# Designing a minibinder for a bacterial SCP2 protein

The target is a bacterial SCP2 sterol-binding domain-containing protein.

Target sequence: MSEVSELFDQMASRFDADEWGGTEATMEFNITGDDGGTWTAHIEDGSLRVEEGPAEEPTMSLTCSAEDFVKIANGELNGVNAFMMGKLKIDGEMSLAMKLQTLLS

Starting binder: SEELERELEELEREYDAVWRSKRALARLLKDRGGEMSPRARRAIESQIEMLKAELDSLAYQVFGVAYRILEAAQ

A model of the two together, with the target as the first chain:
């Protein structure tokens, strides 16, 4: 099991229903590199569900390398800095992108 | 600062509005593109490209303000 897949398995334990209550999101994560893959996080009614694979109509998508994703999750790389350095590609609702930090780290 | 955070929220709202406009045009091409003249399709595609450029600029502004908020916190 890769470090990236473990982070997605752990995402539910980081999920805060009070923070995400009232938010509906379909967030696609395209993780590049040898240990990468595609995951989709669904948030609705204060609940989180993570599945492998792409979404048909994501409300937000994020692309970064497996190495950078792990660094962000470990607090070694700040997401804002990663974007400014060109390490993150983001499409979709920016308000969702700004909230995502708490779910990843 | 409260002023930087307000600016960030305003930029996020502006980004999201532009993004939704682009998504609506992309959806229109998907749903009705076969019913359009080639000229009409090209006009919509050109508008989508203009919105993509606007989104790139707005993203840089959003993250630029976010960076300033982080800097001010140190």
């Amino acid at each position: 099991m890769s470090e990236v897949s473990e982070l997605f398995d752990q995402m539910a334990s980081r999920f805060d229903a009070d923070e995400w209550g009232g938010t509906e999101a379909t967030m696609e994560f395209n993780i590049t590199g040898d240990d990468g893959g595609t995951w989709t996080a669904h948030i609705e009614d204060g609940s989180l569900r993570v599945e492998e694979g792409p979404a048909e109509e994501p409300t937000m998508s994020l692309t970064c390398s497996a190495e950078d994703f792990v660094k962000i999750a470990n607090g070694e790389l700040n997401g804002v800095n990663a974007f400014m350095m060109g390490k993150l590609k983001i499409d979709g609702e920016m308000s969702l992108a700004m909230k995502l930090q708490t779910l990843l780290s | 600062s409260e002023e930087l955070e307000r600016e960030l929220e305003e930029l996020e709202r502006e980004y999201d509005a532009v993004w939704r406009s682009k998504r609506a045009l992309a959806r229109l091409l998907k749903d009705r593109g076969g019913e359009m003249s080639p000229r009409a399709r090209r006009a919509i595609e050109s508008q989508i490209e203009m919105l993509k450029a606007e989104l790139d600029s707005l993203a840089y502004q959003v993250f630029g303000v976010a960076y300033r908020i982080l800097e001010a916190a140190q």

None of these binders was made or assayed, so all structures and binding outcomes are predictions.

## The hydrophobic patch and acidic loops

Problem: What does F63Y, in the binder's second helix, do?

Solution: The mutant is predicted to bind worse. Like Phe63, Tyr63 lies against target Val80, Phe83, Met84, Ile90, Met94 and Met98. The partners are unchanged, but burying a hydroxyl among them may be costly.

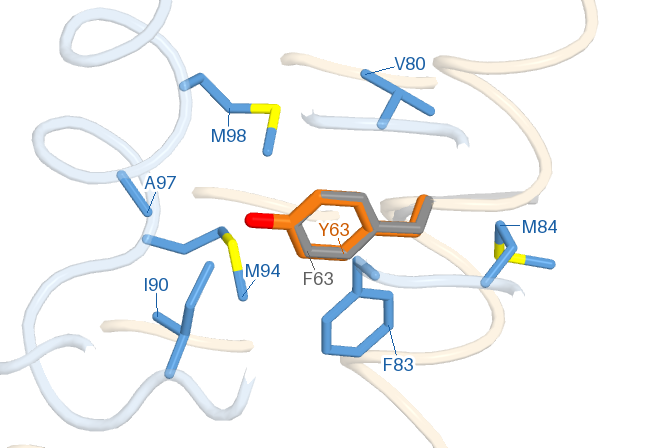
F63Y, with the old side chain gray, the new one orange, and target residues including Val80, Phe83 and Met94 blue. Each close-up shows one of several predicted models, with close polar atoms joined by dashes; the discussion ignores those that don't recur across predictions.

Problem: How does R23H, in the first helix, fare?

Solution: Predicted binding is far weaker. Arg23 forms a salt bridge with target Glu57, which a shorter, mostly neutral histidine probably cannot replace. The mutant cannot be placed reliably.

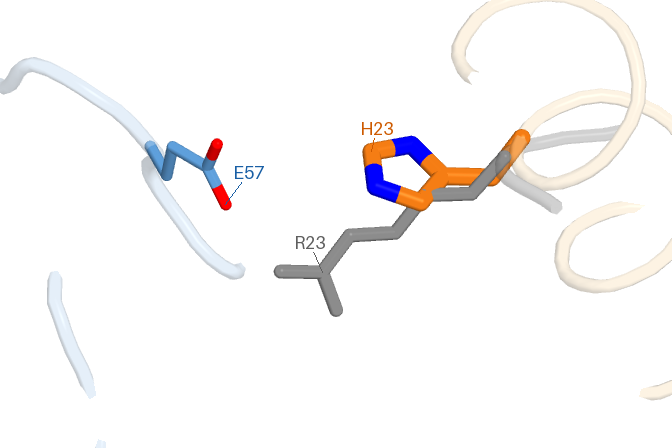
R23H beside target Glu57.

Problem: What follows from R20Y/Y60Q, one substitution in each helix?

Solution: The pair is predicted to be beneficial and gives the new working design. Arg20 only grazes target Glu93, whereas Tyr20 rests on it and forms a hydrogen bond. Gln60 gives up most of Tyr60's contact with target Phe83 and Met84, and binder Trp19 trades contact with target Glu93 for a hydrogen bond to Asp91. Neither substitution can be credited alone.

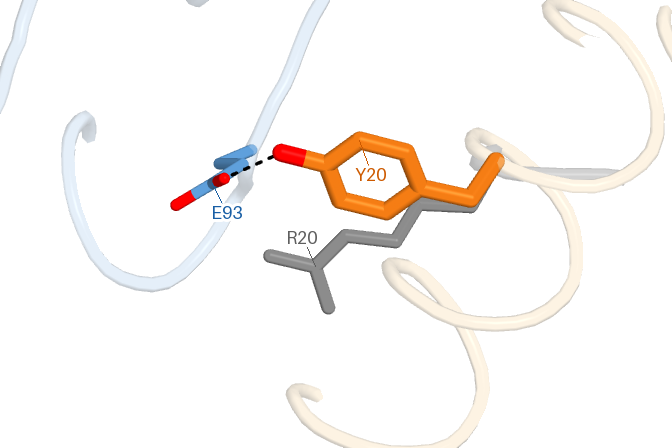
R20Y beside target Glu93.

## Along the first helix

Problem: Does E12Y change predicted binding?

Solution: Hardly, and it is not kept. Glu12 touches target Met98, while the larger tyrosine also reaches Met94 and Ser95. The contacts do not explain why this brings no gain.

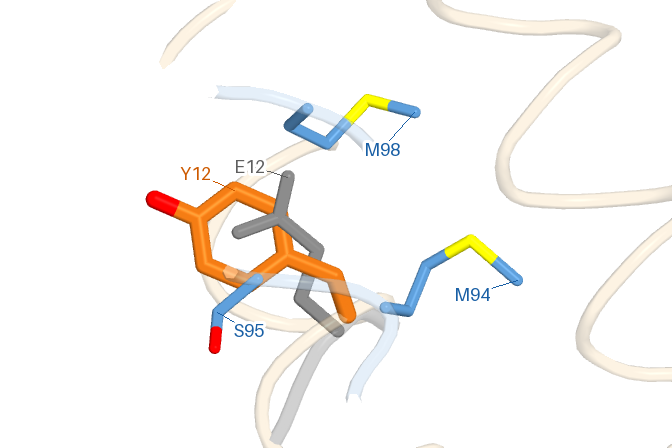
E12Y with target Met94, Ser95 and Met98.

Problem: What is the effect of R27Q?

Solution: It is predicted to be neutral, and Arg27 stays. Uncharged glutamine loses the salt bridge to target Glu57, perhaps tolerably because binder Arg23 also pairs with that residue.

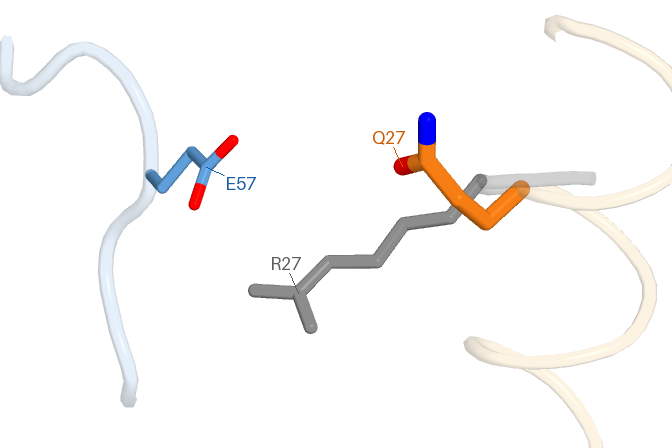
R27Q beside target Glu57.

Problem: How does D16E/W19Y compare with the working design?

Solution: It scores far below, with no dependable placement. Binder Asp16 hydrogen-bonds to target Ser95 and the Met94 backbone, while binder Trp19 meets target Thr59, Asp91 and Gly92. A longer acid, a smaller ring or both may spoil this fit.

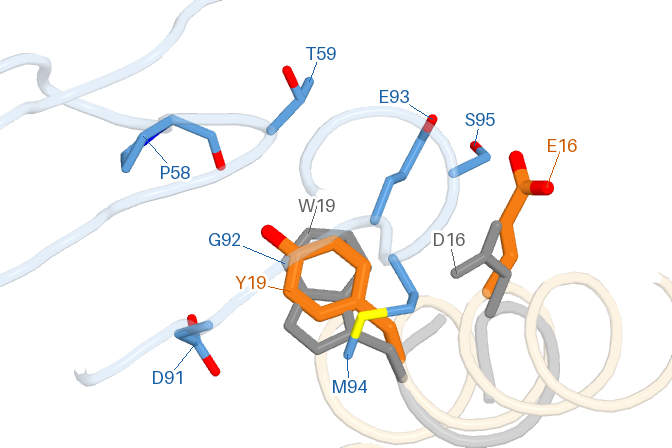
D16E/W19Y overlaid on the working design's pose, near target Thr59 and Asp91 through Ser95.

Problem: What happens with Y15L/Y20H?

Solution: By the model, this mutant is much less likely to bind, and it sits differently. Tyr15's contact with target Met94 gives way to Leu15 against Met98. His20 lacks Tyr20's bond to target Glu93 and merely brushes target Glu19. Either change could be responsible.

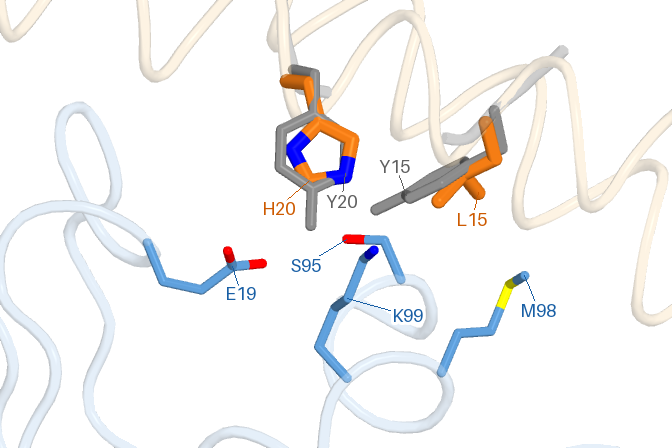
Y15L/Y20H near target Glu19 and Met98, with the working design overlaid on the mutant's pose.

Problem: Where does D16Y/R27H rank?

Solution: It scores far below the working design and adopts another pose. Tyr16 leans on target Met98 without Asp16's hydrogen bonds, and His27 loses target Glu57. Since R27Q tolerates losing that bridge, D16Y is the likelier cause.

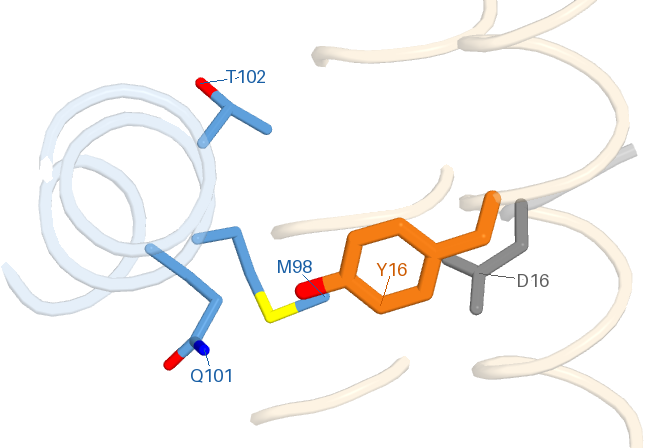
D16Y near target Met98, Gln101 and Thr102, with the working design overlaid on the mutant's pose.

Problem: What does Y15H do?

Solution: Predicted binding is stronger, and His15 joins the working design. Both rings contact target Met94, but now binder Glu12 does too, and binder Asp16 gains a hydrogen bond to the target's Ser95 backbone. The smaller ring may let the helix settle closer.

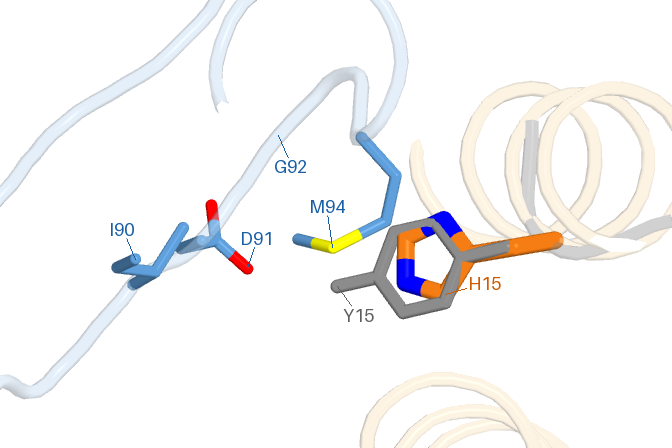
Y15H with target Ile90, Asp91, Gly92 and Met94.

## The rim around target Val80

Problem: How does Y67I, in the second helix, fare?

Solution: Predicted binding is about the same, so Tyr67 remains. Isoleucine exchanges target Asn81 for the nonpolar Val80 and Met84, and binder Phe63 also picks up Met84. Binder Glu12 loses target Ser95, so gains and losses may cancel.

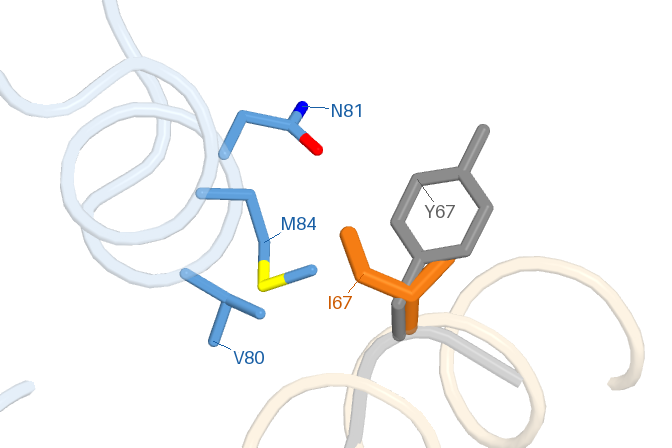
Y67I with target Val80, Asn81 and Met84.

Problem: Does L70M, a turn further along, make a difference?

Solution: It scores about level with the working design and is set aside. Leu70 rests on target Val80, while methionine only skims Asn78 and Asn81, suggesting that this edge contact contributes little.

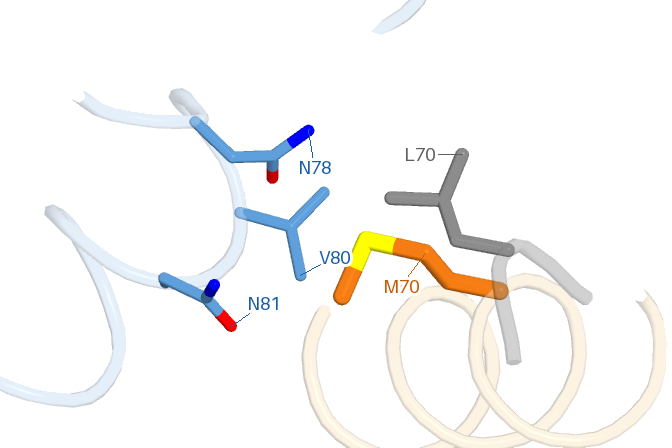
L70M with target Asn78, Val80 and Asn81.

## Target Met94, Met98 and the neighbouring loops

Problem: What comes of H15R/V62I?

Solution: The pair is predicted to be strongly deleterious, and no reliable complex emerges. Binder His15 and Val62 both touch target Met94, with Val62 also reaching Met98. Larger side chains may crowd this spot, or arginine's charge may suit it poorly.

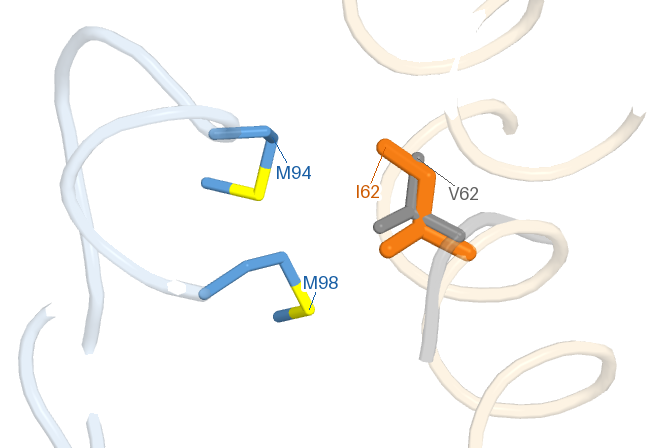
V62I overlaid on the working design's pose, with target Met94 and Met98.

Problem: How does the binder respond to W19E/F63Y?

Solution: It is predicted to bind far worse, in an altered pose. Trp19's contacts with target Thr59, Asp91 and Gly92 vanish, and the new glutamate lies near the target's own Glu19, a like charge. Tyr63 keeps Phe63's partners and adds target Ala97. F63Y alone costs less on the starting binder, suggesting that W19E adds harm.

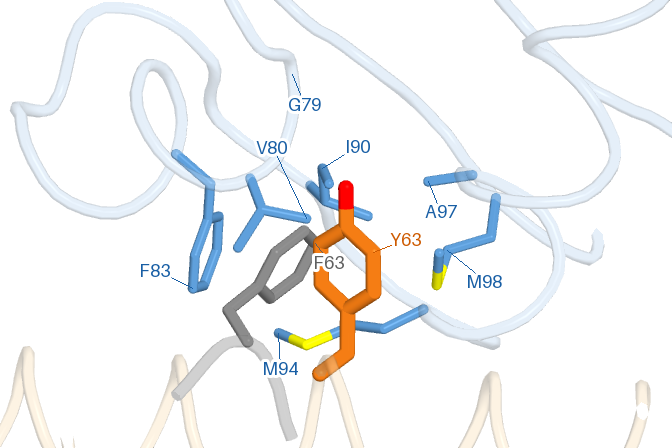
F63Y among target Val80, Phe83, Ile90, Met94, Ala97 and Met98.

Problem: What is the effect of K22L/R23K?

Solution: By the model, binding is less likely. Lys22 bridges to target Asp91, while Arg23 engages target Glu57 and the Pro58 backbone. Neither replacement holds a lasting contact, so positive charge alone seems insufficient at position 23.

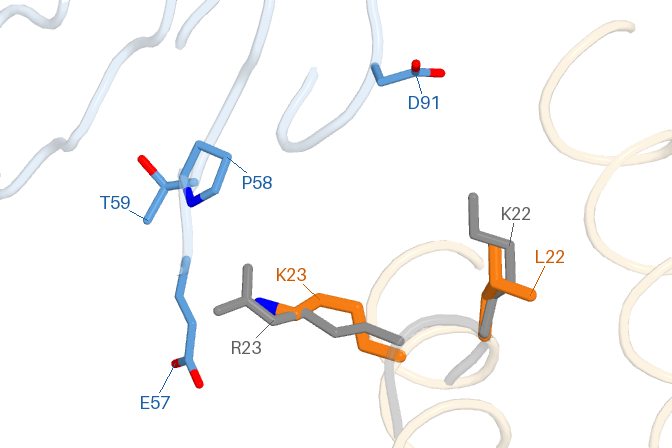
K22L/R23K with target Glu57, Pro58, Thr59 and Asp91.

Problem: What does L8K/E12V, early in the first helix, do?

Solution: This mutant is predicted to bind better and becomes the working design. Lys8, like Leu8, scarcely reaches target Met98, while Val12 keeps target Met94 and Ser95 but leaves Met98. Binder Asp16, Trp19 and Gln60 gain packing against target Met94, Glu93 and Phe83 respectively, although hydrogen bonds to target Asp91 and Pro58 are lost. Compact, nonpolar valine may suit Met94, but its share is not isolated.

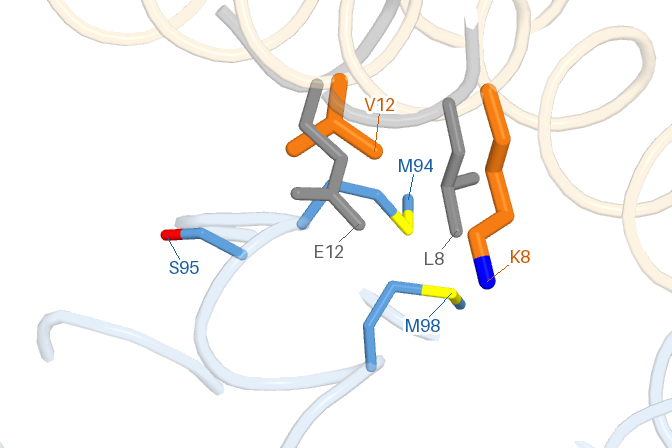
L8K/E12V with target Met94, Ser95 and Met98.

Problem: How does R23A/F63I compare?

Solution: Predicted binding is much weaker. Alanine cannot make Arg23's bridge to target Glu57, and Ile63 touches only target Phe83 and Met84, where the phenyl ring spans the patch from Val80 to Met98. Both losses plausibly matter.

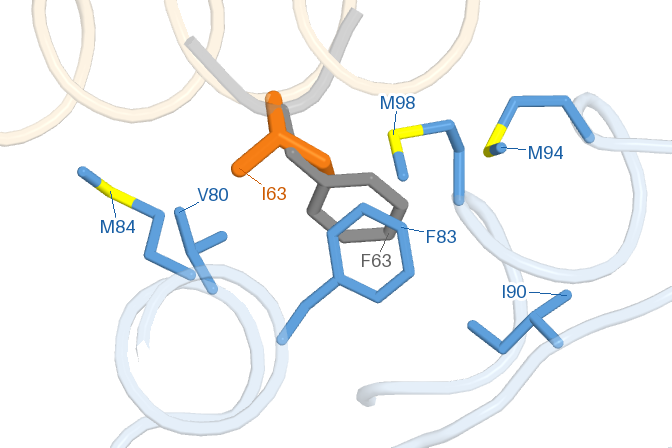
F63I among target Val80, Phe83, Met84, Ile90, Met94 and Met98.

## Around target Glu93

Problem: What does D16Y do by itself?

Solution: It is predicted to be severely deleterious, leaving the pose uncertain. Despite the nearby negative charge of target Glu93, Asp16 hydrogen-bonds to the target's Met94 and Ser95 backbone and the Ser95 side chain. It probably caps the start of that helix, a role ill suited to bulky tyrosine.

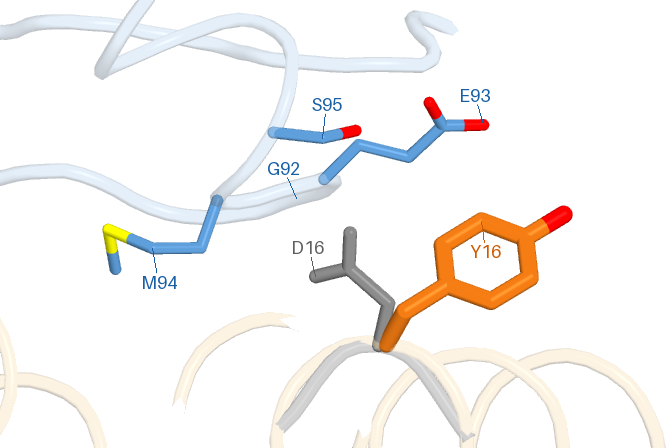
D16Y overlaid on the working design's pose, with target Gly92 through Ser95.

Problem: What happens with D16K/F63W?

Solution: The mutant scores far below the working design. Lys16 only grazes target Glu93 despite their opposite charges, Asp16's hydrogen bonds disappear, and binder Lys22 loses target Asp91. Trp63 retains Phe63's partners, which points toward position 16, though the larger ring may contribute.

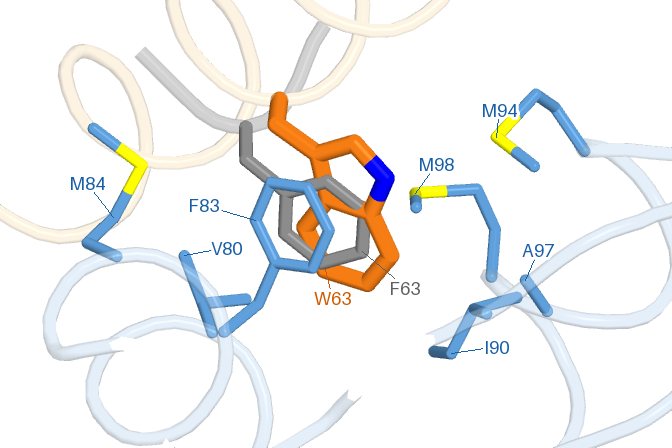
F63W among target Val80, Phe83, Ile90, Met94 and Met98.

Problem: How does Y20K/K30N fare?

Solution: It is predicted to be neutral and is not adopted. Lys20 gives up Tyr20's packing and hydrogen bond with target Glu93, and Asn30 loses Lys30's faint contact with target Glu56 and Glu57. Tyr20's contacts therefore appear dispensable here.

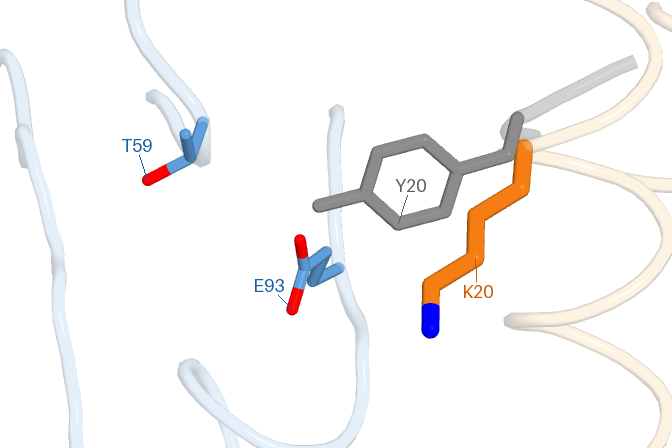
Y20K with target Thr59 and Glu93.

## The whole interface

The best design carries L8K/E12V/Y15H/R20Y/Y60Q. It is predicted to bind far better than the starting binder, with a confidently modelled interface.

Final sequence: SEELEREKEELVREHDAVWYSKRALARLLKDRGGEMSPRARRAIESQIEMLKAELDSLAQQVFGVAYRILEAAQ

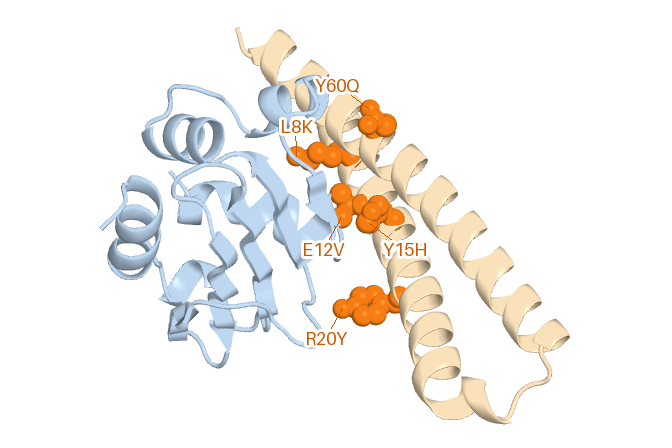
The final complex, with the target pale blue, the binder pale orange and side chains that differ from the start as orange spheres.

The predictions favor a short hydrogen-bond acceptor, Asp16, against target Met94 and Ser95, a nonpolar ring, Phe63, in the target's hydrophobic patch, and a long cation, Arg23, reaching target Glu57. They also prefer histidine to tyrosine at binder position 15. Paired substitutions lend less direct support to the binder's broad Trp19 and positive Lys22 near target Asp91, and its compact Val12 and Val62 beside target Met94.

Binder positions 20, 27, 30, 67 and 70 appear more forgiving. The predictions argue against lengthening Asp16, shortening Arg23, or giving position 63 a hydroxyl or a smaller branched side chain, even when the substitution looks conservative.